# Designing a nanobody against a type I restriction enzyme R protein N-terminal domain-containing protein

The target was a type I restriction enzyme R protein N-terminal domain-containing protein from Bacteroidota.

Target sequence: MQLKFPTYKFKTKSEQNTNYVFDIVRKKYVVLTPEEWVRQHVLHYLTLDKNYPYSLLAVERGLNVNGRKKRFDVLAFNKNGQPQLLIECKSPDIEINIAVFEQIAVYNSAFGVKQLLVTNGLQHIVVQYTADFKEYTFLEDVPEWESDVLM

Starting nanobody, numbered sequentially along the chain: AVQLQASGGGFVQPGGSLRLSCAASGFTFSRYAMNWFRQAPGKEREFVSEILAGDGSTYYADSVKGRFTISRDNSKNTVYLQMNSLRAEDTATYYCAKPRGIGSIPPPKYYWGQGTQVTVSS

Co-folded model of the target and the binder:
Amino acid sequence: MQLKFPTYKFKTKSEQNTNYVFDIVRKKYVVLTPEEWVRQHVLHYLTLDKNYPYSLLAVERGLNVNGRKKRFDVLAFNKNGQPQLLIECKSPDIEINIAVFEQIAVYNSAFGVKQLLVTNGLQHIVVQYTADFKEYTFLEDVPEWESDVLM
Amino acid sequence: AVQLQASGGGFVQPGGSLRLSCAASGFTFSRYAMNWFRQAPGKEREFVSEILAGDGSTYYADSVKGRFTISRDNSKNTVYLQMNSLRAEDTATYYCAKPRGIGSIPPPKYYWGQGTQVTVSS
């Protein structure tokens, strides 16, 4: 299924009627579900198109963020090792209407991560929270990760 | 820099056909979705069609569905719009476009090509 991302070359394999995709962050094959397909596109977008370092991404991990424990789909860290972008992935067949998005945004505001991406691979909603996390503004894209390359 | 050059417009009678082309440069064409929009005099620019990279999934505005076909040739860095069964209301300047980002809200901004005029008149 083609998603609304740039295209990438994925490493895939099939074993006993189960499809797998290589996760470039976790460096292992994972079962290729519709949601995993979205997650893997996010990882490629962040690393290949937005310059996020692999070492600053966490995938499906239980992490302590802002004094709260949560299992995140994807979490990206800034140069200082602080959580900067929180990503929620859904299967492409799950519509992200405004009511669904608002519930996710309210829930995730408690973790103190300034930027949120909610995506089903066909719809992508990117926001930046205000400093008090009571409101947010929509962004046109995931922000590019800062580069250390000096000219 | 992203450059998009649309061509193939002209005068055509109702019921006729035209094929628009858009040559692209300044990015890895085969990796990105491409779009067609149109703008009639006195109206806002409106979506016509989109073709995704990869498997080439296509989307159409209701007003053109079944009459227009978007396609691409990655070896030529070119996107096409085949317009059949043309009507007077299809008269517009047609623009090819490349999305600037992936966000769905607000509606995406685009890199725009130069337009090509399509005039459908008896």

Every structure and outcome here reflects a computer prediction of the interface, and none was measured in a lab.

Variant 1. P106F, in the nanobody's CDR3, was predicted to bind more tightly than the start. Proline had rested against target F138 and E140, whereas phenylalanine kept F138 and reached I98 and I125. The larger ring probably covered this hydrophobic patch better. Although binder Y32 and D55 lost hydrogen bonds, I102 gained one to target D141. This became the running best.

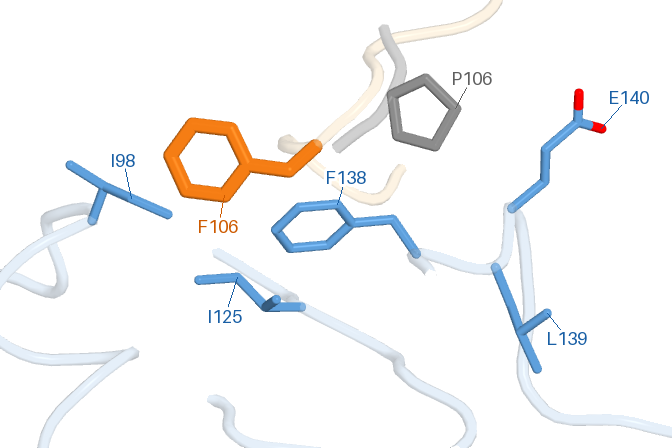
P106F beside target I98, I125 and F138, with the old side chain gray, the new one orange and target residues blue. These views use one predicted model apiece and draw its polar contacts as dashes; the description keeps to bonds found in a majority of the models.

Variant 2. S104Q and I105Y, together in CDR3, were strongly disfavored by the calculation. Serine had hydrogen-bonded to the backbone of target H124, and isoleucine had lain against target Q123 and I125. The variant could not be placed reliably. Crowding by the larger side chains was plausible, but neither could be singled out.

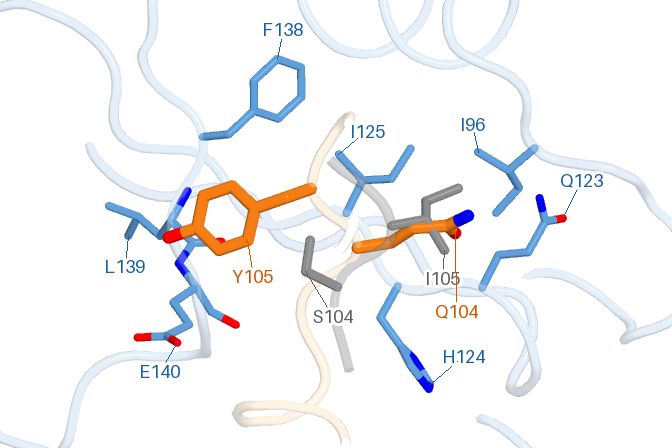
S104Q and I105Y near target Q123, H124 and I125.

Variant 3. With I102F in CDR3, predicted binding was much weaker. Isoleucine had nestled among target F5, Y45, H124 and D141. No dependable arrangement emerged for phenylalanine, suggesting that this site needed a particular shape as well as a hydrophobic group.

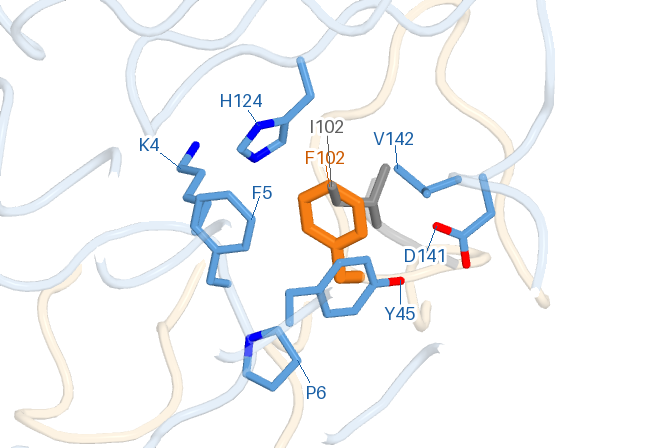
I102F among target F5, Y45, H124 and D141.

Variant 4. D55N, in CDR2, left the prediction essentially unchanged. Aspartate had only grazed target Q2, and asparagine made no consistent contact, so the charge seemed to matter little. The running best stayed as it was.

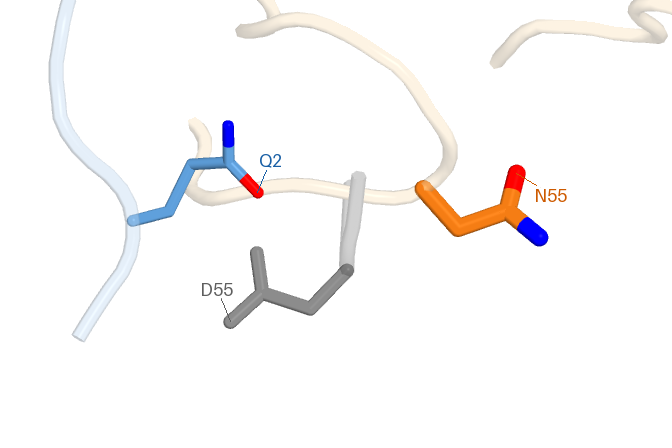
D55N near target Q2.

Variant 5. The calculation strongly disfavored Y32D in CDR1 combined with R100L in CDR3. Tyrosine had leaned on target P6, while arginine had hardly reached target E140. Losing the ring contact may have hurt, but the new binding geometry was uncertain and the two effects could not be separated.

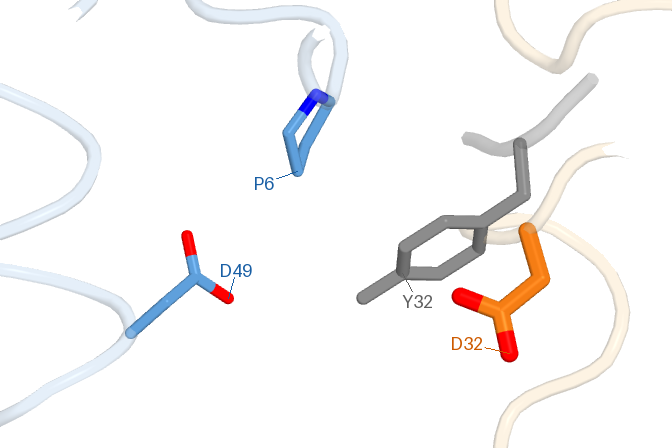
Y32D near target P6 and D49.

Variant 6. R31S, in CDR1, was predicted to bind far more weakly. Arginine had formed a salt bridge with target D49, touched P6 and shared a backbone hydrogen bond with T7. The variant had no clear placement, plausibly because short, neutral serine could not replace the charge pair.

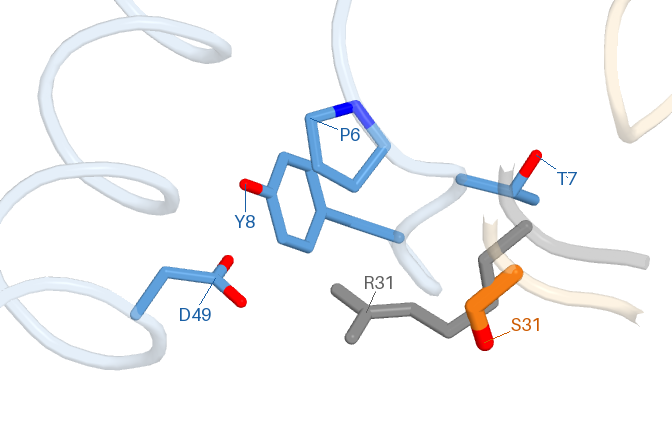
R31S beside target P6, T7 and D49.

Variant 7. Y32I, also in CDR1, was heavily disfavored by the calculation. Tyrosine had covered target P6, and with isoleucine the complex became uncertain. Flat aromatic rings often stack well on proline, which a branched side chain may have been unable to imitate.

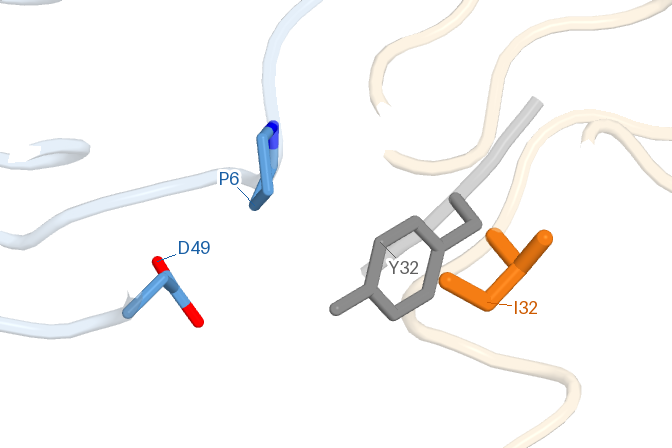
Y32I near target P6 and D49.

Variant 8. Pairing R31T in CDR1 with R100N in CDR3 gave much weaker predicted binding. Both arginines were gone, one that had bridged to target D49 and one that had brushed target E140, and no reliable structure resulted. This fitted the R31S result, although R100N might also have contributed.

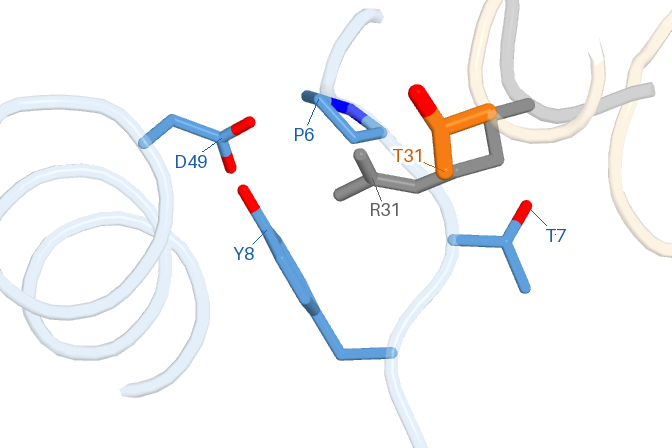
R31T beside target P6, T7 and D49.

Variant 9. G101I, in CDR3, was strongly disfavored by the calculation. Glycine had made only glancing contact with target Y45 and D141, and isoleucine's position was unresolved. Those contacts did not explain the loss, though the loop may have needed glycine's small size or flexibility.

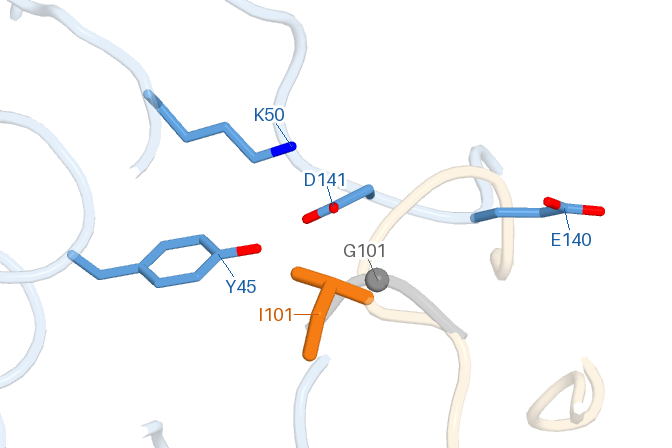
G101I laid onto the earlier design's pose, near target Y45 and D141.

Variant 10. The CDR3 pair I105Y and F106M was predicted to bind much more weakly. Both original residues had contacted target I125, with phenylalanine also spanning I98 and F138. The new contacts could not be established, but changing both shapes probably disturbed the fit to this hydrophobic surface.

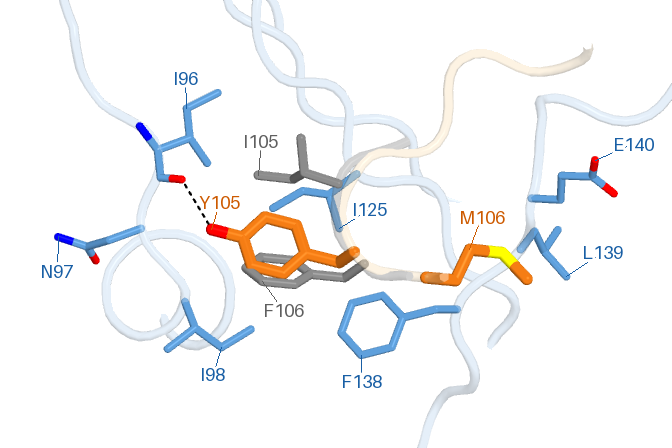
I105Y and F106M near target I98, I125 and F138.

Variant 11. G103M with I105E, both in CDR3, fared far worse in the calculation. Glycine had skimmed target H124, and isoleucine had sat on target Q123 and I125. No trustworthy pose was found. Added bulk at the glycine or a charge beside a hydrophobic surface could each have been responsible.

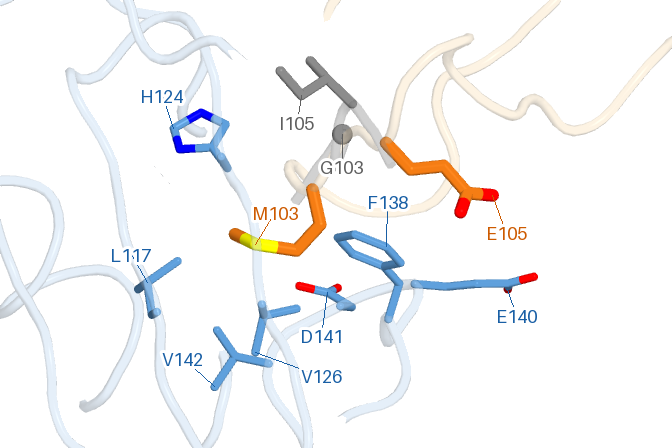
G103M and I105E near target H124, F138 and E140.

Variant 12. G54L, in CDR2, sharply weakened predicted binding. Glycine had scarcely met target Q2 and T7, and the leucine variant lacked a well-defined placement. The contacts offered little explanation, though leucine may have strained a turn that suited glycine.

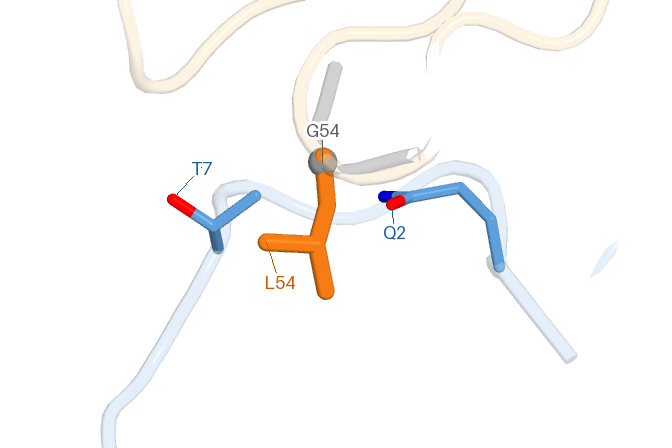
G54L near target Q2 and T7.

Variant 13. The calculation strongly disfavored E50W in CDR2. Glutamate had made a salt bridge with target K4, whereas tryptophan merely lay against that lysine. Binder L52 gained contact with target L3, but the added packing apparently could not make up for the lost charge pair.

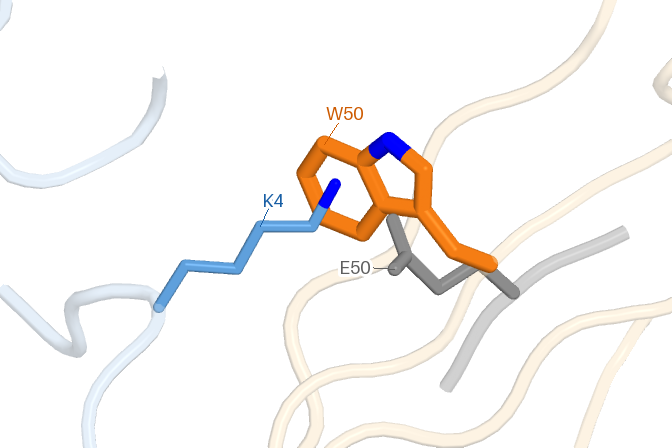
E50W beside target K4.

Variant 14. D55S in CDR2 plus I105L in CDR3 was predicted to bind far more weakly. Aspartate had been marginal at target Q2, while isoleucine had engaged target Q123, H124 and I125. The variant's geometry was uncertain. The tolerance of D55N made leucine the likelier cause, though neither mutation was tested alone.

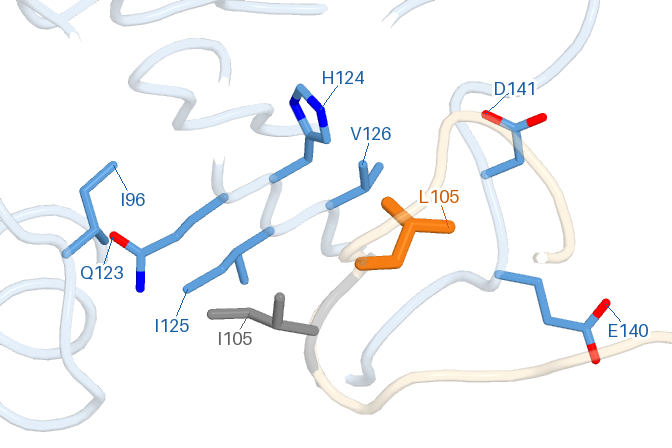
I105L near target Q123, H124 and I125.

Variant 15. I105G, alone in CDR3, was strongly disfavored by the calculation. It removed the side chain that had covered target Q123 and I125, leaving no convincing pose. Glycine's flexibility may also have loosened the backbone hydrogen bond to target H124.

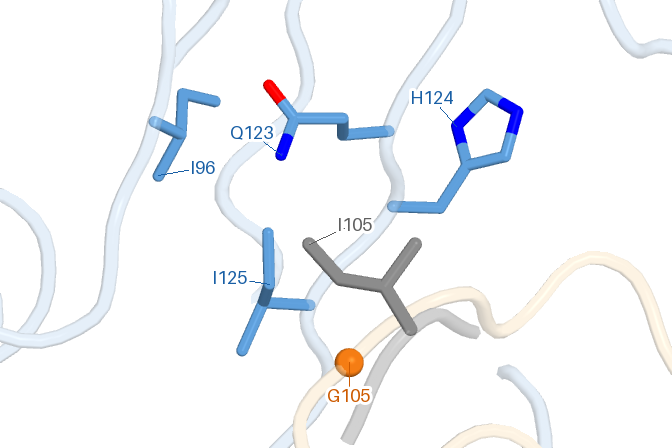
I105G beside target Q123, H124 and I125.

Variant 16. P107K, in CDR3, was favored by the calculation. Proline had only just reached target F138, but lysine extended along F138, L139 and E140, where its long chain and positive charge probably suited a partly hydrophobic, partly acidic surface. Binder K109 gained a salt bridge to target E140, binder Y59 met target K4, and binder S104 switched its hydrogen bond from the backbone of target H124 to that of L139. P107K joined P106F in the running best.

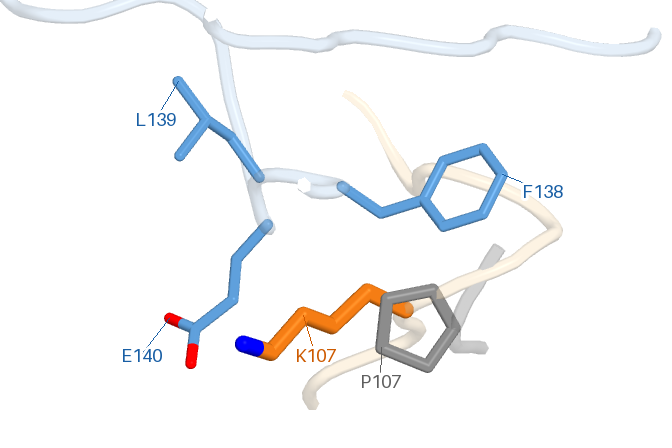
P107K alongside target F138, L139 and E140.

Variant 17. G103N, in CDR3, was predicted to bind much more weakly. Glycine had lightly touched target H124 and E140, while asparagine hydrogen-bonded to the backbones of target L139 and E140. Despite these and other new bonds, binder E50 lost its salt bridge to target K4, R31 a hydrogen bond to target T7, and L52 its contact with target Q2. The local gain seemingly came at the other loops' expense.

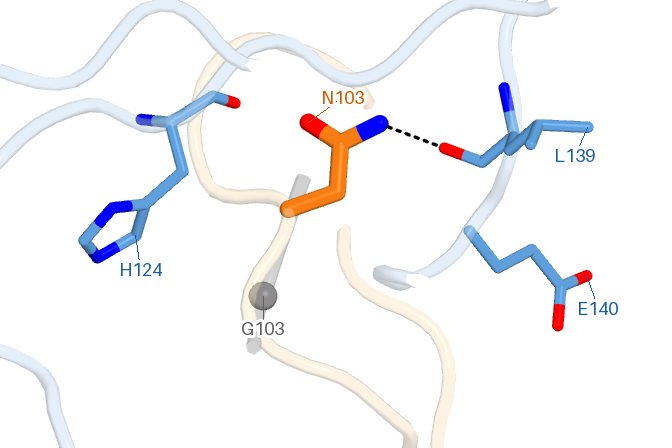
G103N near target H124, L139 and E140.

Variant 18. A53G and D55N, together in CDR2, were predicted to bind more tightly. Alanine had only brushed target Q2 and T7, whereas the backbones of binder G53 and S57 now hydrogen-bonded to Q2. Asparagine gave up the contact that aspartate had by then made with Q2. Since D55N had been neutral in an earlier background, glycine may have helped the loop settle, but A53G was never tested alone. Both mutations were kept.

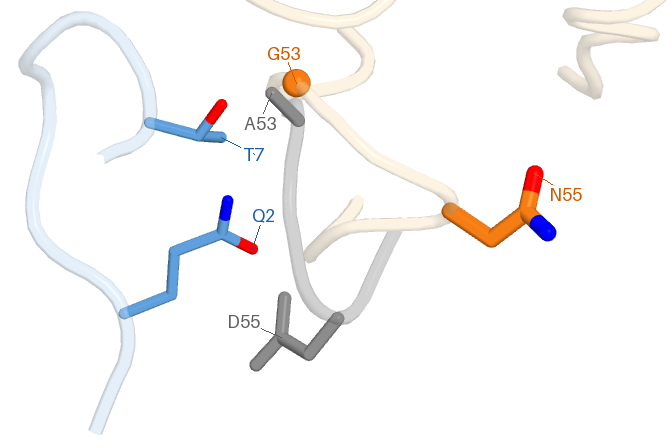
A53G and D55N near target Q2 and T7.

The best design overall carried A53G, D55N, P106F and P107K. Its interface was modelled with confidence, and it was predicted to bind much more tightly than the start.

Final sequence: AVQLQASGGGFVQPGGSLRLSCAASGFTFSRYAMNWFRQAPGKEREFVSEILGGNGSTYYADSVKGRFTISRDNSKNTVYLQMNSLRAEDTATYYCAKPRGIGSIFKPKYYWGQGTQVTVSS

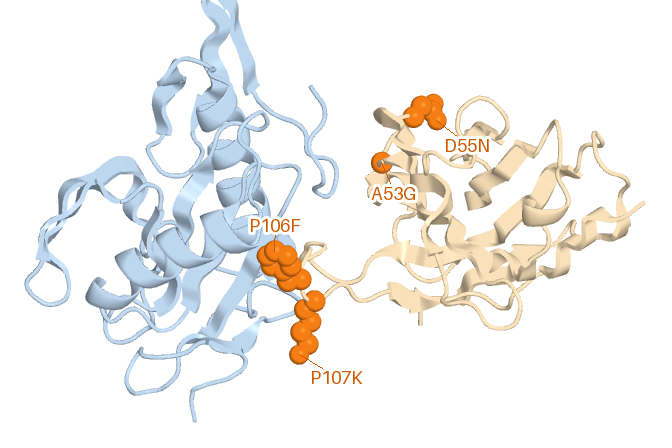
The final complex, with the target pale blue, the binder pale orange and side chains that differ from the start as orange spheres.

Against this target, the predictions favored a closely fitted hydrophobic CDR3. That meant binder I102 among target F5, Y45 and H124, binder I105 on target Q123 and I125, and an aromatic F106 across target I98, I125 and F138. Next to these, a long, positive side chain at binder position 107 suited the surface around target E140.

In the other loops, the predictions favored keeping the charge pairs from binder R31 to target D49 and from binder E50 to target K4, along with the ring of binder Y32 on target P6. Binder G53 with N55 was also favored, with the CDR2 backbone bonding to target Q2.

The calculations argued against breaking those charge pairs, replacing binder Y32, I102 or I105, or enlarging the binder's glycines at 54, 101 and 103, even where a larger residue added hydrogen bonds of its own.